User: The target is a cupin type-2 domain-containing protein.

Target sequence: MSFPHQPNTEPPKDMAVFKNLAGVASLSDKFRRVLWTGRNSQLVVMTIPVGGEIGEEIHTVDQHLLFLSGSAEAIVNGKTDRVGPGDIVIVPAGAQHNFINKGETPLILSTVYAPAEHKETTVHESLEEGERLEEEGKDEPPSWAQDLHKKA

Starting minibinder: MSAEALYRYYERRLPADEMNVIVMRKALERIAERRARGGGEAARAFERRKRRTVRRYARRAERVLRQ

All structures and binding outcomes here are computed predictions, not measurements.

What is the expected affinity change for the binder substitution Phe46→His?

Expert: A predicted increase. In helix 3, Phe46 rests against target Glu56, whereas histidine hydrogen-bonds to it. A polar ring probably suits that carboxylate better. This candidate becomes the baseline for further substitutions.

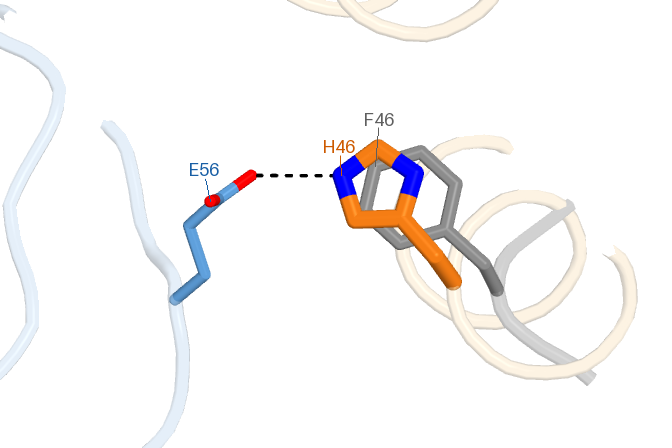
Phe46→His beside target Glu56, with the old side chain gray, the new one orange and target residues blue. Dashes in these pictures mark polar contacts in a single prediction; the text follows the consensus of the predictions, so the two can differ.

User: What's the binding verdict on Val23→His?

Expert: Unfavorable: much weaker predicted binding. Val23, in helix 2, sits against target Ile58 and Thr60. With histidine, the binder cannot be placed reliably, perhaps because a larger, polar ring fits that spot poorly.

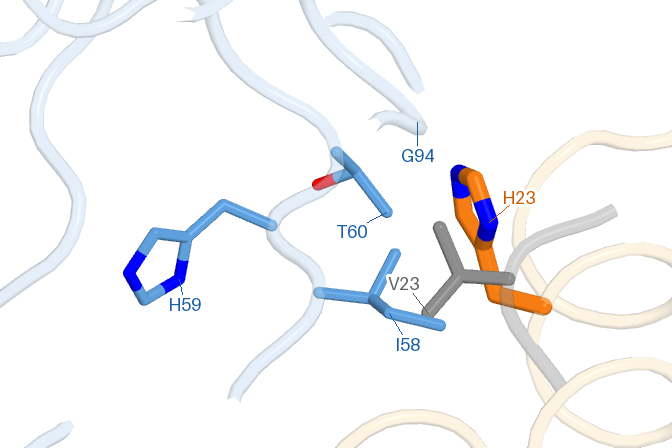
Val23→His near target Ile58, His59 and Thr60.

User: Does Arg52→Leu/Arg56→Tyr outperform the baseline?

Expert: No, it is predicted to underperform badly. In helix 3, Leu52 still touches target Glu131 and Glu135 but lacks the salt bridge to Glu131. Tyr56 trades bridges with target Glu57 and Glu134 for packing on Glu134 and a hydrogen bond to Glu117's backbone. These apparently cannot replace charge pairing, though neither substitution is isolated.

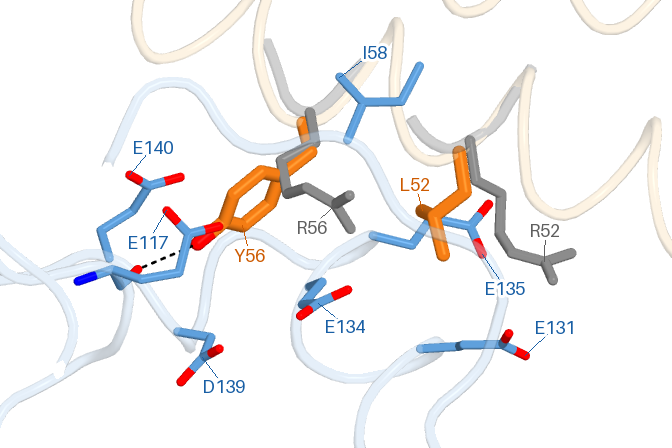
Arg52→Leu/Arg56→Tyr near target Glu117, Glu131, Glu134 and Glu135.

User: Say we put Thr53→Ile/Arg60→Trp into the binder. Gain, loss or no real change?

Expert: A large predicted loss. In helix 3, Thr53 only grazes target Glu57 and Ile58, while Arg60 forms salt bridges with target Glu117 and Glu140 and hydrogen-bonds to Glu117's backbone. No dependable pose emerges. Losing those bridges is plausibly responsible, but the substitutions come together.

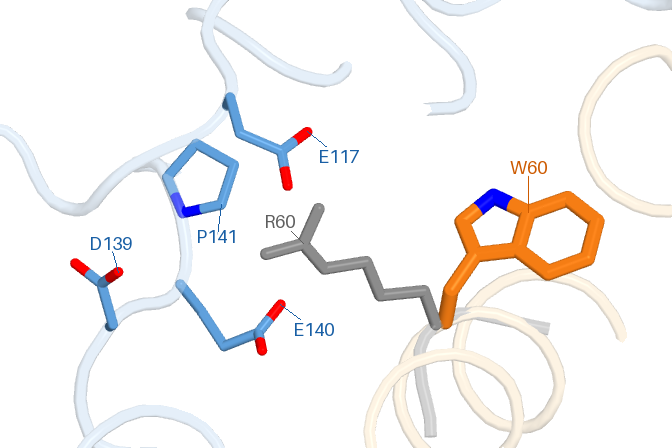
Arg60→Trp, laid onto the baseline's pose, near target Glu117 and Glu140.

User: Does binding get worse or better with Lys26→Tyr?

Expert: Much worse, the predictions say. Lys26, in helix 2, hydrogen-bonds to the backbone of target Gly94. The candidate's placement is uncertain; a rigid ring may be unable to follow lysine's flexible reach.

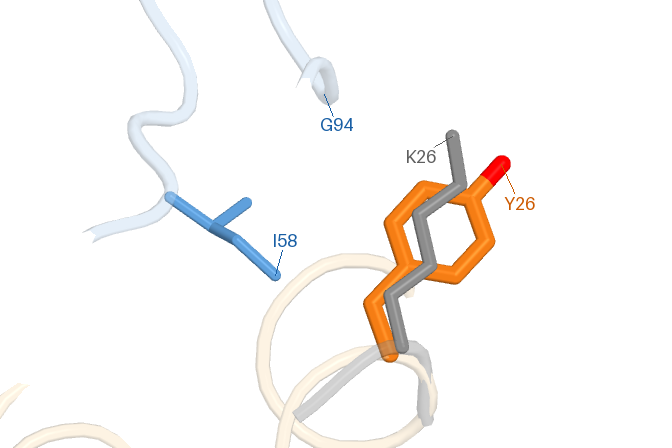
Lys26→Tyr near target Ile58 and Gly94.

User: Is Asn20→Tyr/Arg60→Tyr expected to keep, gain or lose binding?

Expert: It is expected to lose a great deal. Asn20, in helix 2, merely brushes target Thr60; tyrosine lies against target Thr60 and Lys150 and hydrogen-bonds to Asp147's backbone. Tyr60 still touches target Glu140 but gives up arginine's salt bridges and hydrogen bond, which seemingly outweighs the additions.

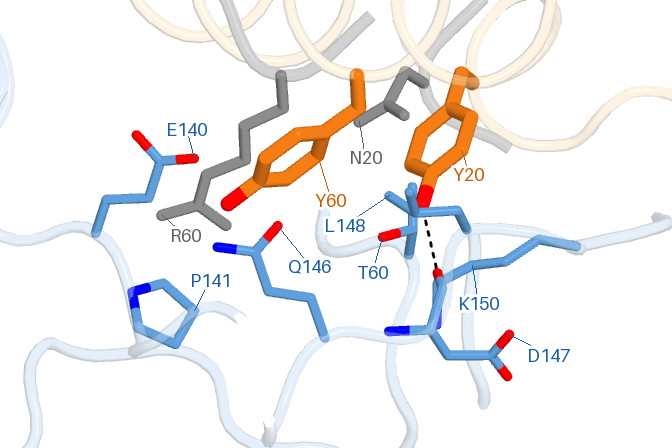
Asn20→Tyr/Arg60→Tyr near target Thr60, Glu140, Asp147 and Lys150.

User: What affinity change is expected for Arg30→Val/Arg56→His?

Expert: A steep predicted decrease. Arg30, in helix 2, pairs with target Glu56 and hydrogen-bonds to target Gln96; valine hardly reaches the latter. His56 loses the bridges to target Glu57 and Glu134. Both replacements sacrifice length and charge, so either could be responsible.

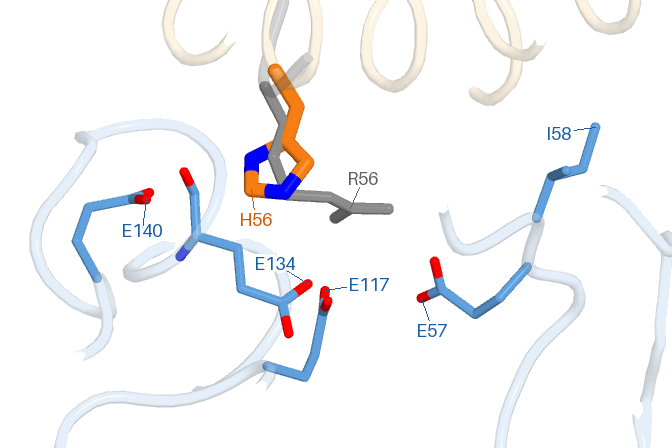
Arg56→His near target Glu57, Glu117 and Glu134.

User: What's the verdict on Arg56→Asn/Arg60→His?

Expert: Unfavorable: far weaker modelled binding. The arginines bridge to target Glu57, Glu134, Glu117 and Glu140. No reliable arrangement emerges without them, probably because shorter, largely neutral side chains complement this acidic patch poorly.

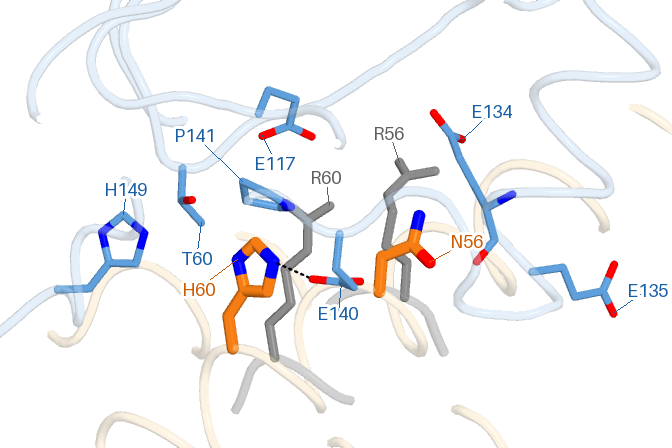
Arg56→Asn/Arg60→His near target Glu117, Glu134 and Glu140.

User: Does Glu18→Asn/Thr53→Ile outperform the baseline?

Expert: Yes, it is predicted to, and both substitutions join His46 in the baseline. Binder loop position 18 makes no lasting contact either way, while Ile53 settles against target Glu57, which threonine only skims. Better packing or less negative charge near an acidic target could help; their shares are unknown. Meanwhile, binder Arg30 and His46 lose their bonds to target Glu56, and Lys26 now just leans on target Gly94.

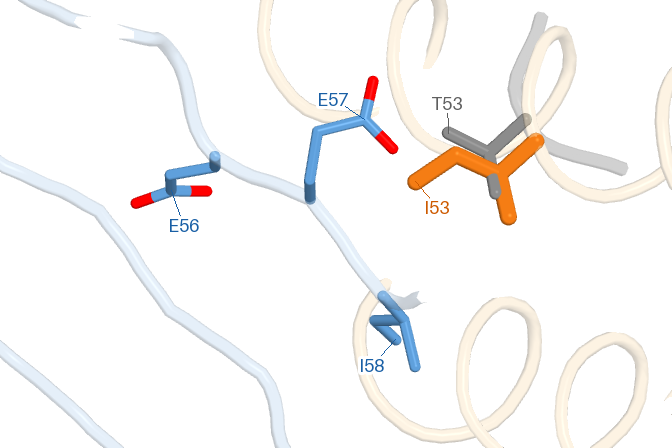
Thr53→Ile near target Glu56, Glu57 and Ile58.

User: Say we introduce His46→Phe/Arg60→His. Gain, loss or no real change?

Expert: A predicted loss. Phe46 restores packing against target Glu56, but His60 offers a hydrogen bond to target Glu140 in place of arginine's bridges to Glu117 and Glu140. The missing charge may matter, as may the reversion.

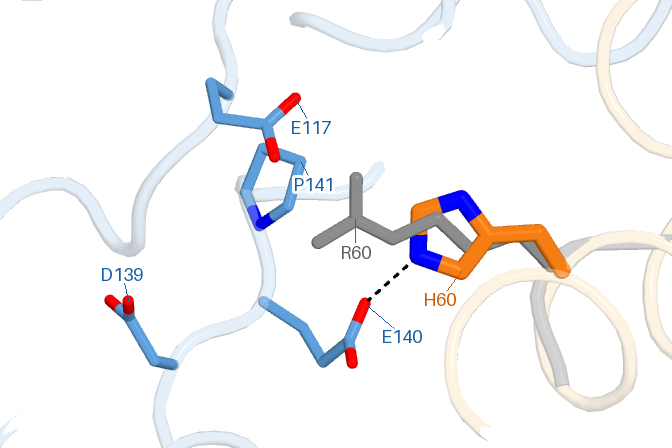
Arg60→His near target Glu117 and Glu140.

User: Is binding worse or better with Ala32→Pro?

Expert: Worse, as modelled. Neither residue steadily touches the target, but proline may distort helix 2. That could explain why binder Lys50 loses its bonds to target Glu56 and Gln96, and binder Tyr57 its hydrogen bond to target His59.

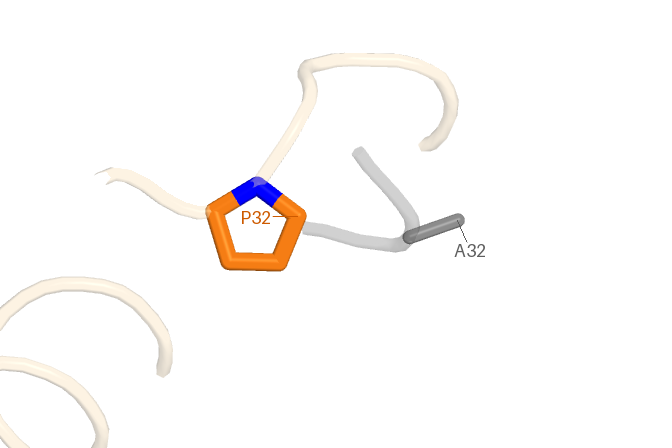
Ala32→Pro, with the old binder laid onto the new pose and no target residue close enough to draw.

User: Should Arg60→Pro/Gln67→Glu keep, gain or lose binding?

Expert: It is predicted to lose heavily. Arg60's bonds to target Glu117 and Glu140 vanish, as does terminal Gln67's contact with target Leu148, and the binder shifts. Proline may disrupt helix 3, and both substitutions make the binder less positive.

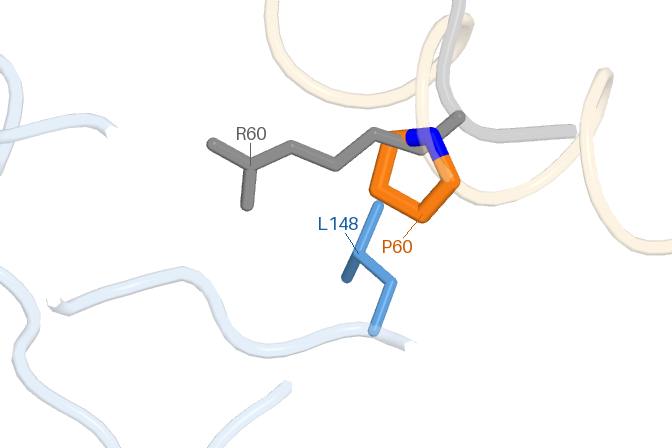
Arg60→Pro, with the old binder laid onto the new pose and target Leu148 drawn.

User: What is the expected affinity change for Lys50→Thr?

Expert: A predicted decrease. Lys50, in helix 3, pairs with target Glu56 and hydrogen-bonds to target Gln96; threonine seems too short for either. Binder Arg30 regains its bridge to Glu56, but binder Tyr57 loses its hydrogen bonds to target His59 and Glu117.

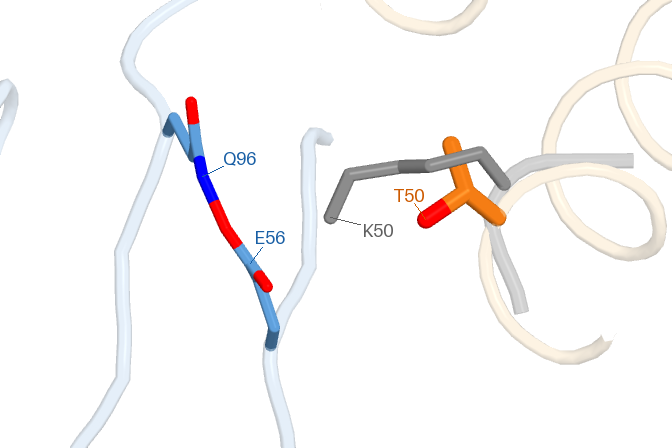
Lys50→Thr near target Glu56 and Gln96.

User: What's the binding verdict on Lys50→Arg/Arg60→Lys?

Expert: Unfavorable: much weaker computed binding. Lys50 engages target Glu56 and Gln96, and Arg60 target Glu117 and Glu140, but swapping them leaves no trustworthy pose. Charge is conserved, so reach or hydrogen-bonding geometry probably matters at one or both sites.

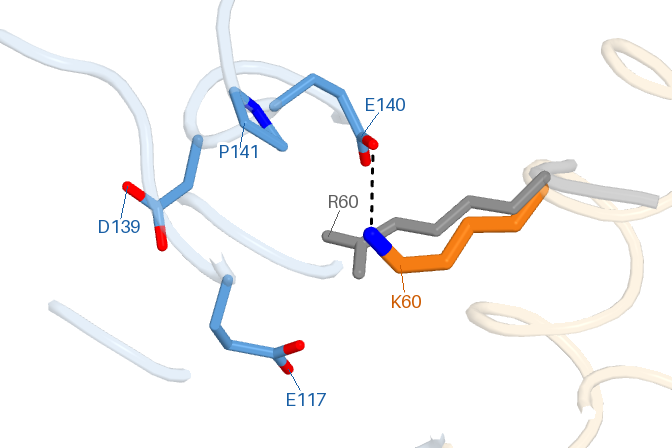
Arg60→Lys near target Glu117 and Glu140.

User: Does Arg59→Tyr outperform the baseline?

Expert: No, it is predicted to fall far short. Arg59, in helix 3, bridges target Glu134 and Glu140 and hydrogen-bonds to Glu134's backbone. Tyrosine simply lies against target Gly137 and Glu140, apparently a poor exchange for charge pairing.

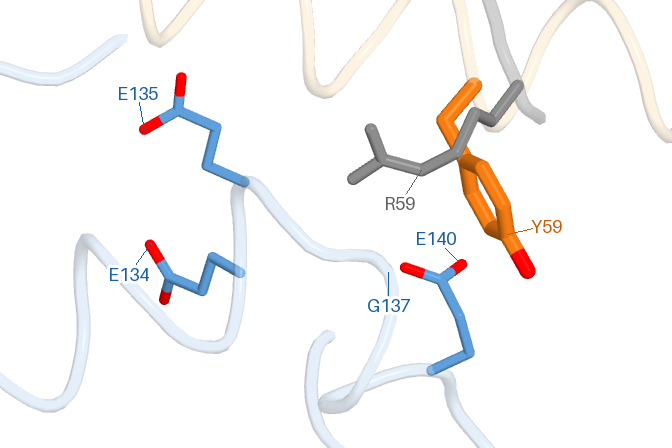
Arg59→Tyr near target Glu134, Gly137 and Glu140.

User: Say we make Val23→Thr. Gain, loss or no real change?

Expert: A large predicted loss. Threonine keeps valine's contacts with target Ile58 and Thr60, so local contacts don't explain it. A hydroxyl may be unwelcome where a methyl fits, and binder Tyr57 also loses its hydrogen bonds to target His59 and Glu117.

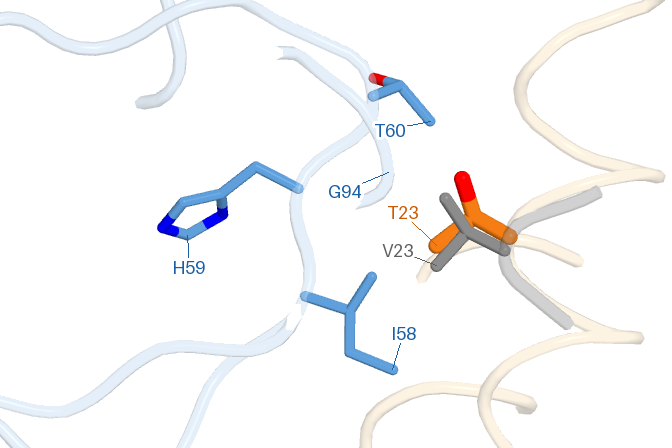
Val23→Thr near target Ile58, His59 and Thr60.

User: Which design is best overall?

Expert: The one carrying Glu18→Asn/Phe46→His/Thr53→Ile, which has a confidently modelled interface and is predicted to bind far better than the start.

Final sequence: MSAEALYRYYERRLPADNMNVIVMRKALERIAERRARGGGEAARAHERRKRRIVRRYARRAERVLRQ

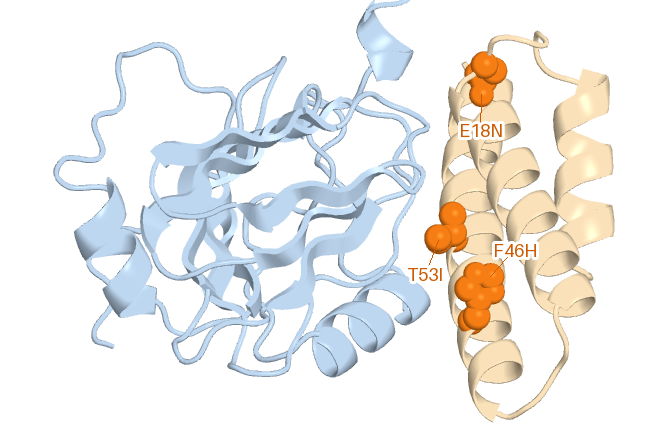
The final complex, with the target pale blue, the binder pale orange and side chains that differ from the start as orange spheres.

User: What does this target want from a binder?

Expert: The predictions favor long, positive side chains along helix 3, facing the target's glutamates: Lys50 to Glu56, Arg52 to Glu131, Arg56 to Glu57 and Glu134, Arg59 to Glu134 and Glu140, and Arg60 to Glu117 and Glu140. Of these, only Lys50 and Arg59 are tested alone, though every candidate replacing Arg56 or Arg60 fares worse. Binder Arg55 and Arg63 add salt bridges, Tyr57 hydrogen bonds and Met19 packing, all untested by substitution.

They also favor small, nonpolar Val23 against target Ile58 and Thr60, flexible Lys26 by target Gly94, histidine at binder position 46, and Asn18 together with Ile53. They disfavor polar residues at position 23, proline within the helices, and trading the interface's positive residues for aromatic or short neutral ones. Even exchanging lysine and arginine can be costly.